Nanobody variants against 3-oxoacyl-[acyl-carrier-protein] reductase

The target was a 3-oxoacyl-[acyl-carrier-protein] reductase from Opisthokonta, or possibly one domain of it.

Target sequence: MTSRGVALVTGAARGIGRTIARRLADDGYDIAINDPKSSLSELDNVTKEIGSKGRNVVRITADITEEVQVKEMIPFVVEKLGGLDVMVANAGICPLSPLVETSSELLDNAMAVNVRGTMLCYKYAAKQMIAQGRGGRIVGASSVAGKRPFLLGSAYVASKFAVRGLTQVAAMELGKHGITVNAYAPGFIKTEMLEDVERSMNMEPGAFVEASISTLAIPRLGETEDIAELVSFLVSKKAGYITGQTFSSDGGWL

Starting nanobody: EVQLVESGGGLVQPGGSLRLSCAASGFPPPLFVIIGWVRRAPGKGEELVARIIPRSGSTSYADSVKGRFTISADISKNTAYLQMNSLRVEDTAVYYCARWDIVSPEPPVLLGYWGQGTLVTVSS

Modelled complex:
Amino acid sequence: MTSRGVALVTGAARGIGRTIARRLADDGYDIAINDPKSSLSELDNVTKEIGSKGRNVVRITADITEEVQVKEMIPFVVEKLGGLDVMVANAGICPLSPLVETSSELLDNAMAVNVRGTMLCYKYAAKQMIAQGRGGRIVGASSVAGKRPFLLGSAYVASKFAVRGLTQVAAMELGKHGITVNAYAPGFIKTEMLEDVERSMNMEPGAFVEASISTLAIPRLGETEDIAELVSFLVSKKAGYITGQTFSSDGGWL
Amino acid sequence: EVQLVESGGGLVQPGGSLRLSCAASGFPPPLFVIIGWVRRAPGKGEELVARIIPRSGSTSYADSVKGRFTISADISKNTAYLQMNSLRVEDTAVYYCARWDIVSPEPPVLLGYWGQGTLVTVSS
Repeated sequence: MTSRGVALVTGAARGIGRTIARRLADDGYDIAINDPKSSLSELDNVTKEIGSKGRNVVRITADITEEVQVKEMIPFVVEKLGGLDVMVANAGICPLSPLVETSSELLDNAMAVNVRGTMLCYKYAAKQMIAQGRGGRIVGASSVAGKRPFLLGSAYVASKFAVRGLTQVAAMELGKHGITVNAYAPGFIKTEMLEDVERSMNMEPGAFVEASISTLAIPRLGETEDIAELVSFLVSKKAGYITGQTFSSDGGWL
Repeated sequence: EVQLVESGGGLVQPGGSLRLSCAASGFPPPLFVIIGWVRRAPGKGEELVARIIPRSGSTSYADSVKGRFTISADISKNTAYLQMNSLRVEDTAVYYCARWDIVSPEPPVLLGYWGQGTLVTVSS
């Protein structure tokens, strides 16, 4: 099988990251997938799924908030898969608290995972891509929360706005190396947690969906596949003039 | 400080009518709101009787009350109502106003709130 290159996806054990990793494998990339050690069993399941498609795949348990671990992850990917052409910095958290009850630890954790973790992935992927001399594609994870605020979201919103700024600066500095840097901003995405949330709140099944779609121009929740389609295009060779952008995938949320 | 205050309960004869109100105050604006009425009869579990999504006007009812109860909301007064007609002895229960505020789209995060309850007694 001919390889389109090597892609590394962080936060790949579940959700959007898992779907991106599967889609890039279907596109013909050899895949490195990452999540913290606490998600090892789910990460192993994704490894098996991608391997069954006939792609080379490696898994890496690393904490993206720890610079040494991110620095060491890139050479490991290069050793096992032969290079790095696509970096998808998807890992993130969504801590919520009223502003007046938000501890400095909650804020620091949001910034460490969503901002420092993203920056370190950008940094070390870019260093490798520059050394390779063949360009590359870097994609980060913002959110609609990176463009508009919502209640209880002070730490999360701040962190996702920051990802947009990092993406812009990285694009400005890396364009001369044939590297593009973009981000995606998901809106209301259907997740496995939704039914559990409705059940735990003693809510009528489907009420969350019905309320949420009432303001969307496309009247459905997004799927993780909607995000993966966008990422598949952004990392393609045909997207070479698109850089520094954060793309909402939110159904036209008003 | 957020509050849900129910009113309108009381004693009524079979076939009678009551209108329950649920006034909400102190809530910061969420992305979306779902409001409902849950009842607990003596020795019974909880039953979601009716709910409304005020933004769309969409309503849903338990089979036990369809055609007899109507839920509505007045967004300008931040109040929801349950019009209960053709009341039966088996409608006797404490009726709780429930409110679910949707505050985060991804991941989905909801906050749930309950009032103190208002007693409805249907008897001769």

The modelled site was largely hydrophobic. Target loops supplied F150, L151, L152, F188, M203 and W253, and helices supplied V197, M201, F208 and A211, while target E204 and E210 added negative charge. All three of the binder's complementarity-determining regions (CDRs) took part. Numbering is sequential along each chain and follows no antibody scheme. Every structure and binding verdict here came from computation, not experiment.

1. The mutant V103Y/V109T had lower predicted affinity than the start and was dropped. In CDR3, binder V103 had grazed target F150, L151 and L152, and binder V109 had rested on target L96. The mutant could not be placed reliably, so either tyrosine's bulk or threonine's polarity may have been at fault.

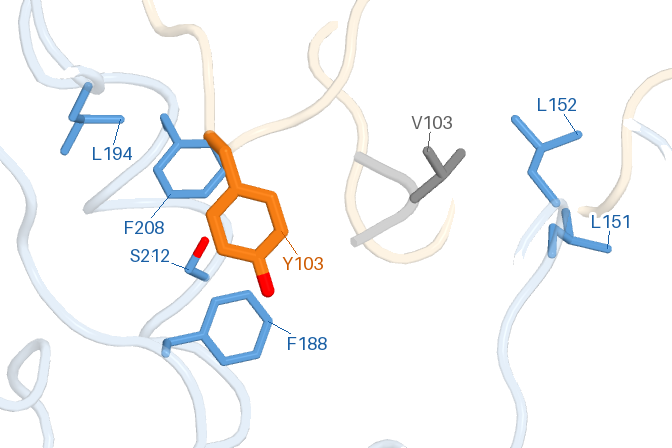
V103Y laid onto the earlier design's pose, with the old side chain gray, the new one orange, and target residues including L151, L152 and F188 blue. Each close-up shows one of several predicted models, with close polar atoms joined by dashes; some don't hold up in repeat predictions, and the text doesn't count them.

2. With S58N in CDR2, predicted binding was essentially unchanged, and serine stayed. It had hydrogen-bonded to target E210, which asparagine only brushed, and binder R51 also lost its salt bridge to that glutamate. These polar links may have been worth little, as is common where water competes for them.

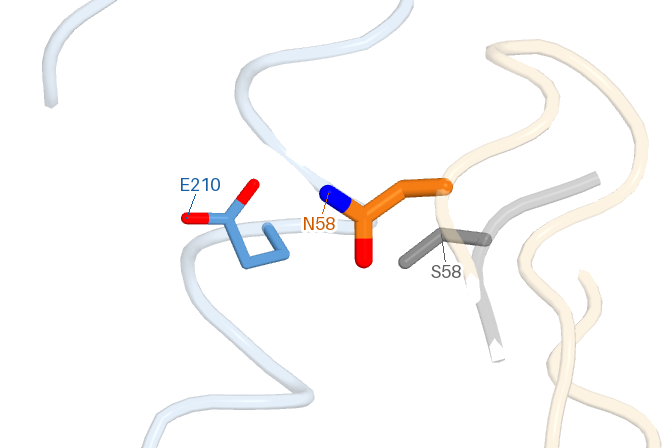
S58N beside target E210.

3. Pairing CDR1 and CDR3 swaps as L31Y/I102V reduced predicted binding, and neither was kept. Binder L31 had nestled among target F150, F188 and W253, and binder I102 had lain against target F208. Tyrosine might have crowded the aromatic cluster, or valine left a gap, but no trustworthy pose was available to tell.

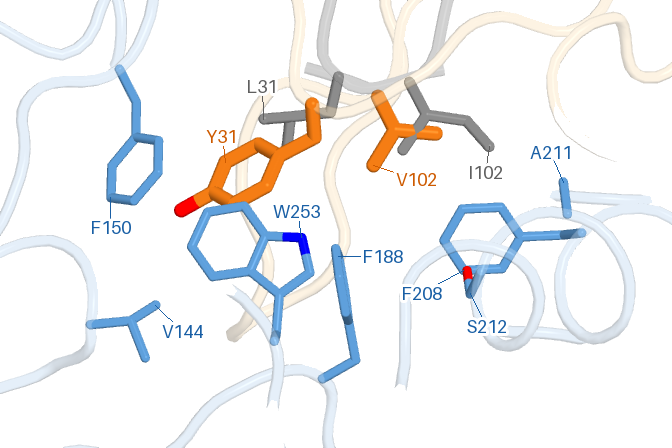
L31Y/I102V among target residues including F150, F188, F208 and W253.

4. For I53H/P105F, predicted affinity fell, leaving the start as the best design so far. Binder I53 in CDR2 had contacted target E210 and A211, and binder P105 in CDR3 had met target F150 and F188. The mutant's placement was uncertain. Histidine adds polarity, while phenylalanine adds bulk and removes proline's backbone restraint, and either could have been costly.

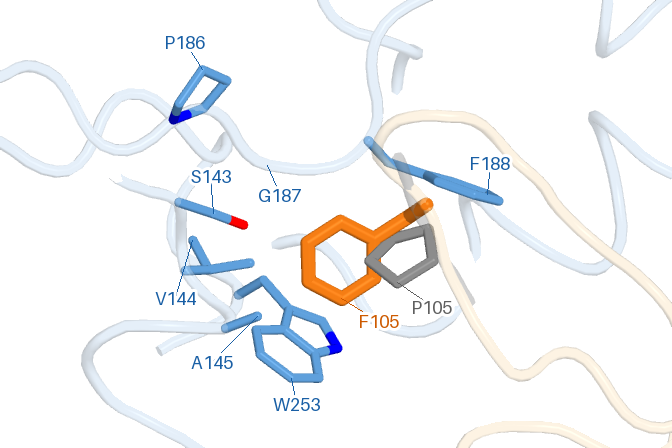
P105F with nearby target residues, including V144, F188 and W253.

5. The CDR3 swap E106I left predicted binding about level and was not adopted. Glutamate had skimmed target C94, G187 and I189, whereas isoleucine settled against I189. Two aliphatic side chains suit each other, but this pairing apparently added little.

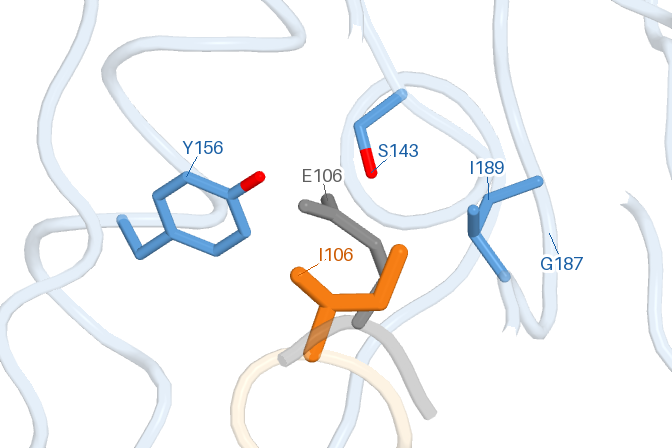
E106I near target S143, Y156, G187 and I189.

6. R55E/V103I made no clear difference to predicted affinity and was set aside. In CDR2, arginine had leaned on target T215, while glutamate hardly reached target S214 and T215. In CDR3, the longer isoleucine engaged target L151 and L152 more fully, and elsewhere binder L48 met target E204. The swaps may have offset each other, or each may have mattered little.

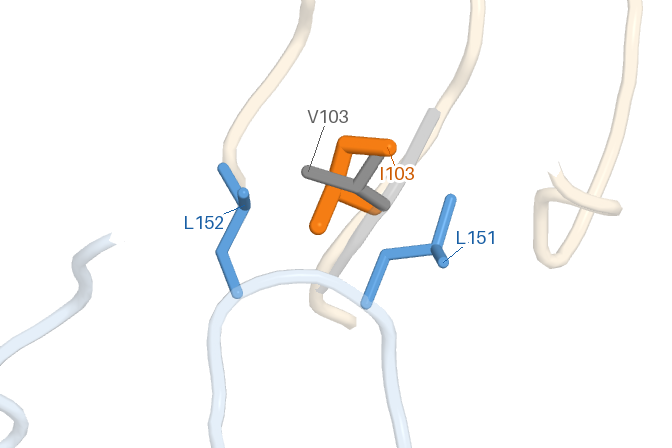
The V103I swap of R55E/V103I, beside target L151 and L152.

7. With R55T/V103I, predicted binding was again unchanged, so the start remained in place. Binder T55 traded arginine's contact with target T215 for a hydrogen bond to target S214. Binder I103 lay against target L151 and L152, and binder P107 reached target M193. The added contacts brought no evident net benefit.

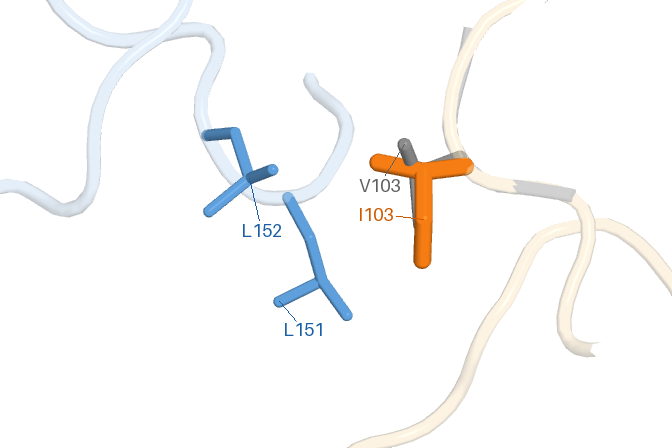
The V103I swap of R55T/V103I, beside target L151 and L152.

8. P28F in CDR1 held predicted affinity roughly steady and was not carried forward. Proline and phenylalanine both rested on target L151. The larger ring found no further partner, which may explain why its extra surface went unrewarded.

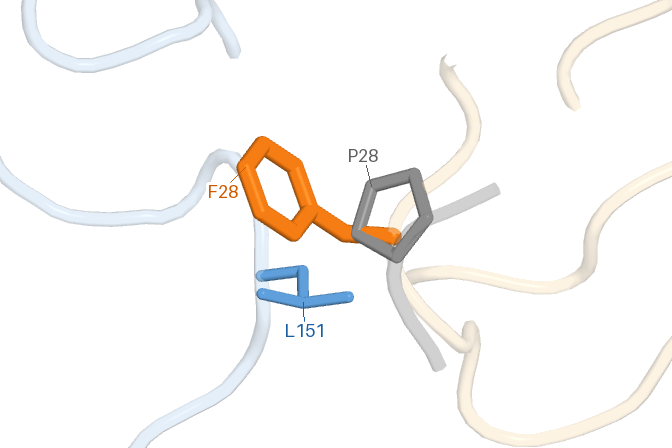
P28F next to target L151.

9. After the CDR3 swap W100M, predicted binding was much the same, and tryptophan was retained. Methionine preserved the packing against target M201 and M203 but lacked the hydrogen bond to the M201 backbone, and binder L110 lost touch with target M203. A flexible nonpolar side chain seemed sufficient here.

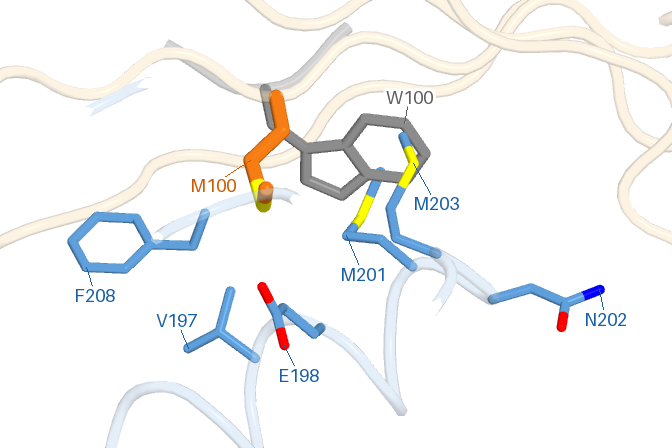
W100M with target residues including M201, M203 and F208.

10. The CDR1 mutant L31I/F32A produced a large rise in predicted affinity and became the best design so far. Binder I31 kept leucine's contacts with target F150, F188 and W253. Binder F32 had touched target F188, A211, S212 and T215, whereas alanine reached only A211. Meanwhile binder I102 gained target F188 and A211, and binder R55 gained target S214. Removing the bulky ring may have let neighboring residues seat more closely, although neither swap was tested alone.

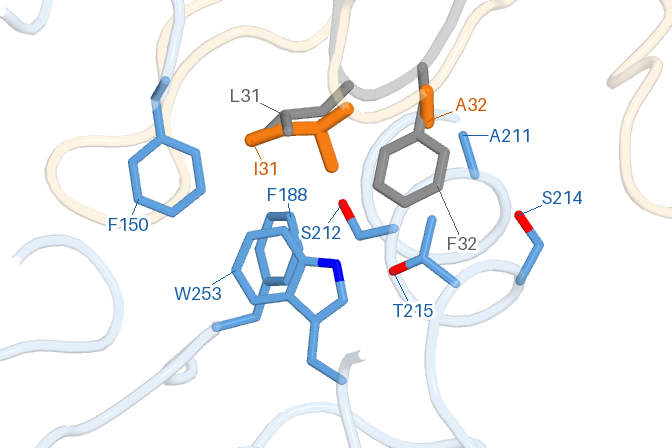
L31I/F32A among target residues including F150, F188, A211 and W253.

11. Adding P28L to that design left predicted binding unchanged, and proline stayed in CDR1. Leucine contacted target L151, just as proline and phenylalanine had. This position appeared tolerant of nonpolar side chains of quite different sizes.

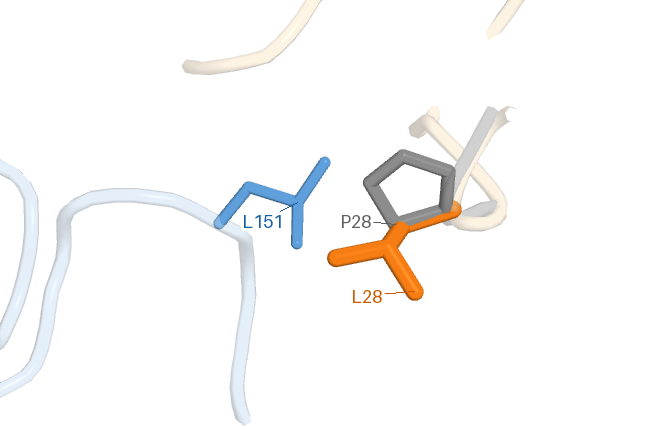
P28L next to target L151.

12. With L110V in CDR3, predicted binding improved, and the swap joined L31I/F32A in the best design so far. Valine kept leucine's contacts with target M201, M203 and F208 and added target V197. Binder P108 gained target T191, though binder W100 lost its packing against target M201. The shorter, beta-branched side chain probably fitted this hydrophobic surface more snugly.

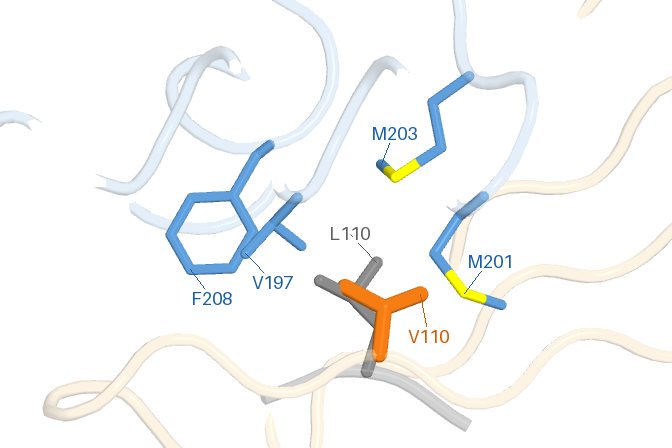
L110V among target V197, M201, M203 and F208.

13. R55L/I102D sent predicted affinity sharply down and was discarded. Binder R55 in CDR2 had lain along target S214 and T215, and binder I102 in CDR3 against target F208. No dependable pose emerged. Since position 55 had accepted other swaps, the likelier cause was aspartate's charge beside an aromatic ring, though this was not isolated.

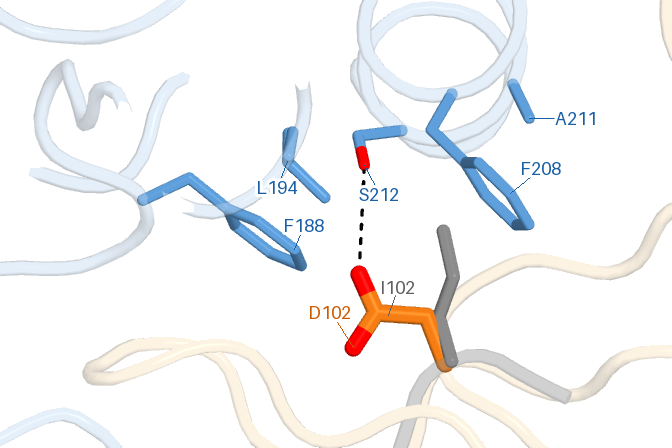
I102D with target residues including F188, F208 and A211.

14. For V103T in CDR3, predicted binding was reduced, so valine was kept. In the best design so far, valine sat against target L151 and L152, but threonine held only L151. Hydrogen bonds from binder S60 to target E204 and binder W100 to the target M201 backbone disappeared, as did binder V110's contact with target M203. New packing of binder W100 and P107 on target M201 and M193, respectively, did not compensate. Threonine is close to valine in shape, so its hydroxyl probably suited the leucines poorly.

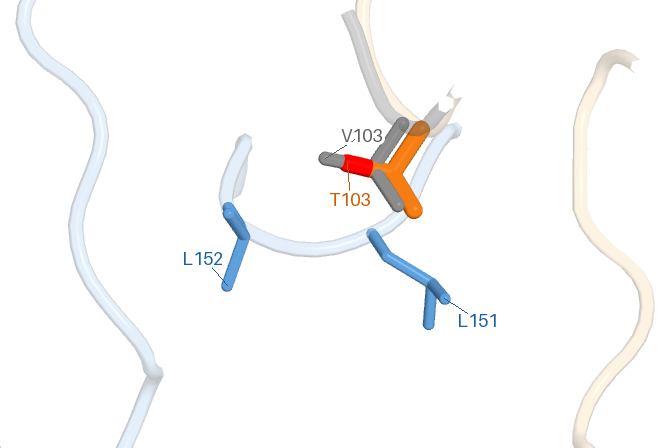
V103T beside target L151 and L152.

15. The CDR2 swap S58T scarcely moved predicted affinity and was not taken up. Threonine lost serine's hydrogen bond to target E210 and made only glancing contact. As with asparagine, that bond appeared dispensable.

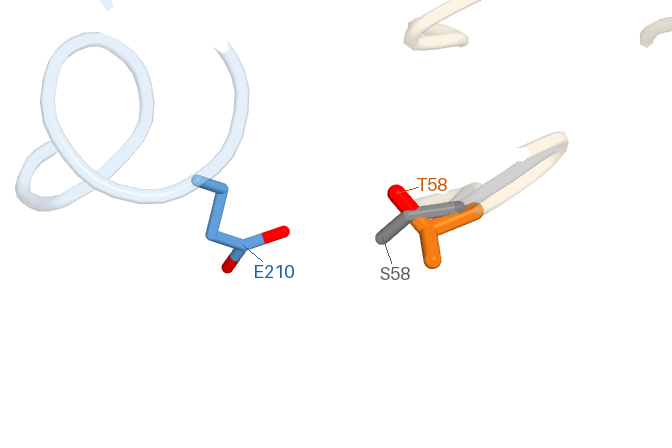
S58T beside target E210.

16. With I53H alone, predicted affinity fell steeply, and isoleucine remained in CDR2. Histidine kept the contact with target A211, gave up target E210 and hydrogen-bonded to target S214. Binder W100 lost its bond to the target M201 backbone, and binder P108 lost target T191 and V197. In exchange, binder I34 and W100 reached target F208, and binder P107 reached target M193. The polar ring may have shifted the whole interface unfavorably, and it may also have contributed to the fall with I53H/P105F.

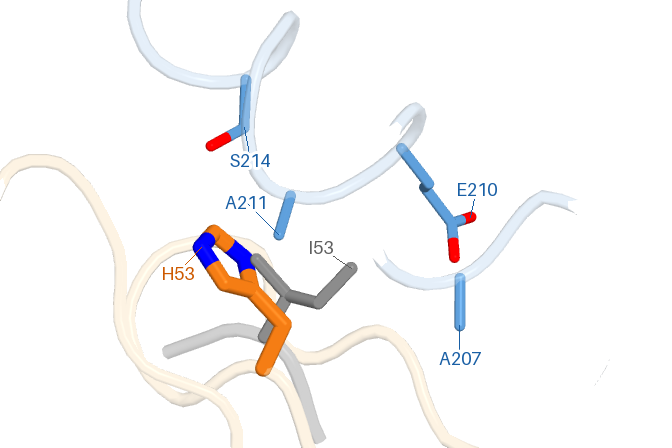
I53H near target A207, E210, A211 and S214.

The best design overall carried L31I/F32A/L110V. Its predicted binding was greatly improved over the start, and its interface was modelled with moderate confidence.

Final nanobody: EVQLVESGGGLVQPGGSLRLSCAASGFPPPIAVIIGWVRRAPGKGEELVARIIPRSGSTSYADSVKGRFTISADISKNTAYLQMNSLRVEDTAVYYCARWDIVSPEPPVVLGYWGQGTLVTVSS

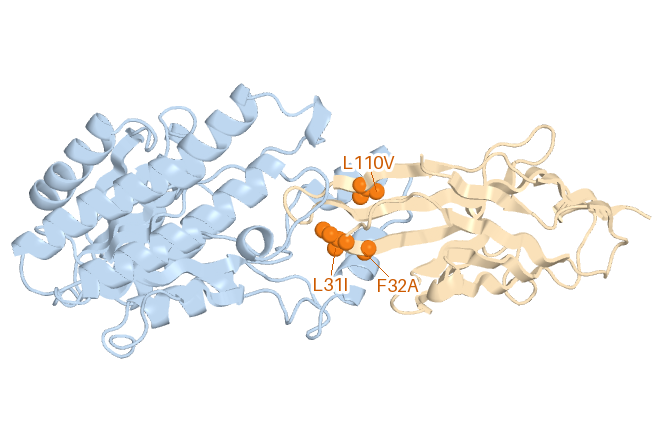
The whole final complex, with the target pale blue, the binder pale orange, and side chains that differ from the start as orange spheres.

Against this target, the predictions favored compact nonpolar side chains that fitted closely. In CDR1, that meant binder I31 against target F150, F188 and W253, together with a small A32 facing target A211. In CDR2, binder position 53 favored isoleucine over histidine. In CDR3, the favored arrangement had isoleucine at 102 on target F208, valine at 103 on the target leucines (isoleucine also seemed tolerated), and valine at 110 among target V197, M201, M203 and F208. Binder P105 and P108 added nonpolar packing, and binder R51 formed salt bridges with target E204 and E210, though none of these was tested alone.

Binder positions 28, 55, 58, 100 and 106 accepted some swaps without predicted gain. The predictions argued against histidine at 53, threonine at 103 and probably a charge at 102, while V103Y/V109T and L31Y/I102V were disfavored only as pairs. Extra bulk or another hydrogen bond was no dependable route to higher predicted affinity.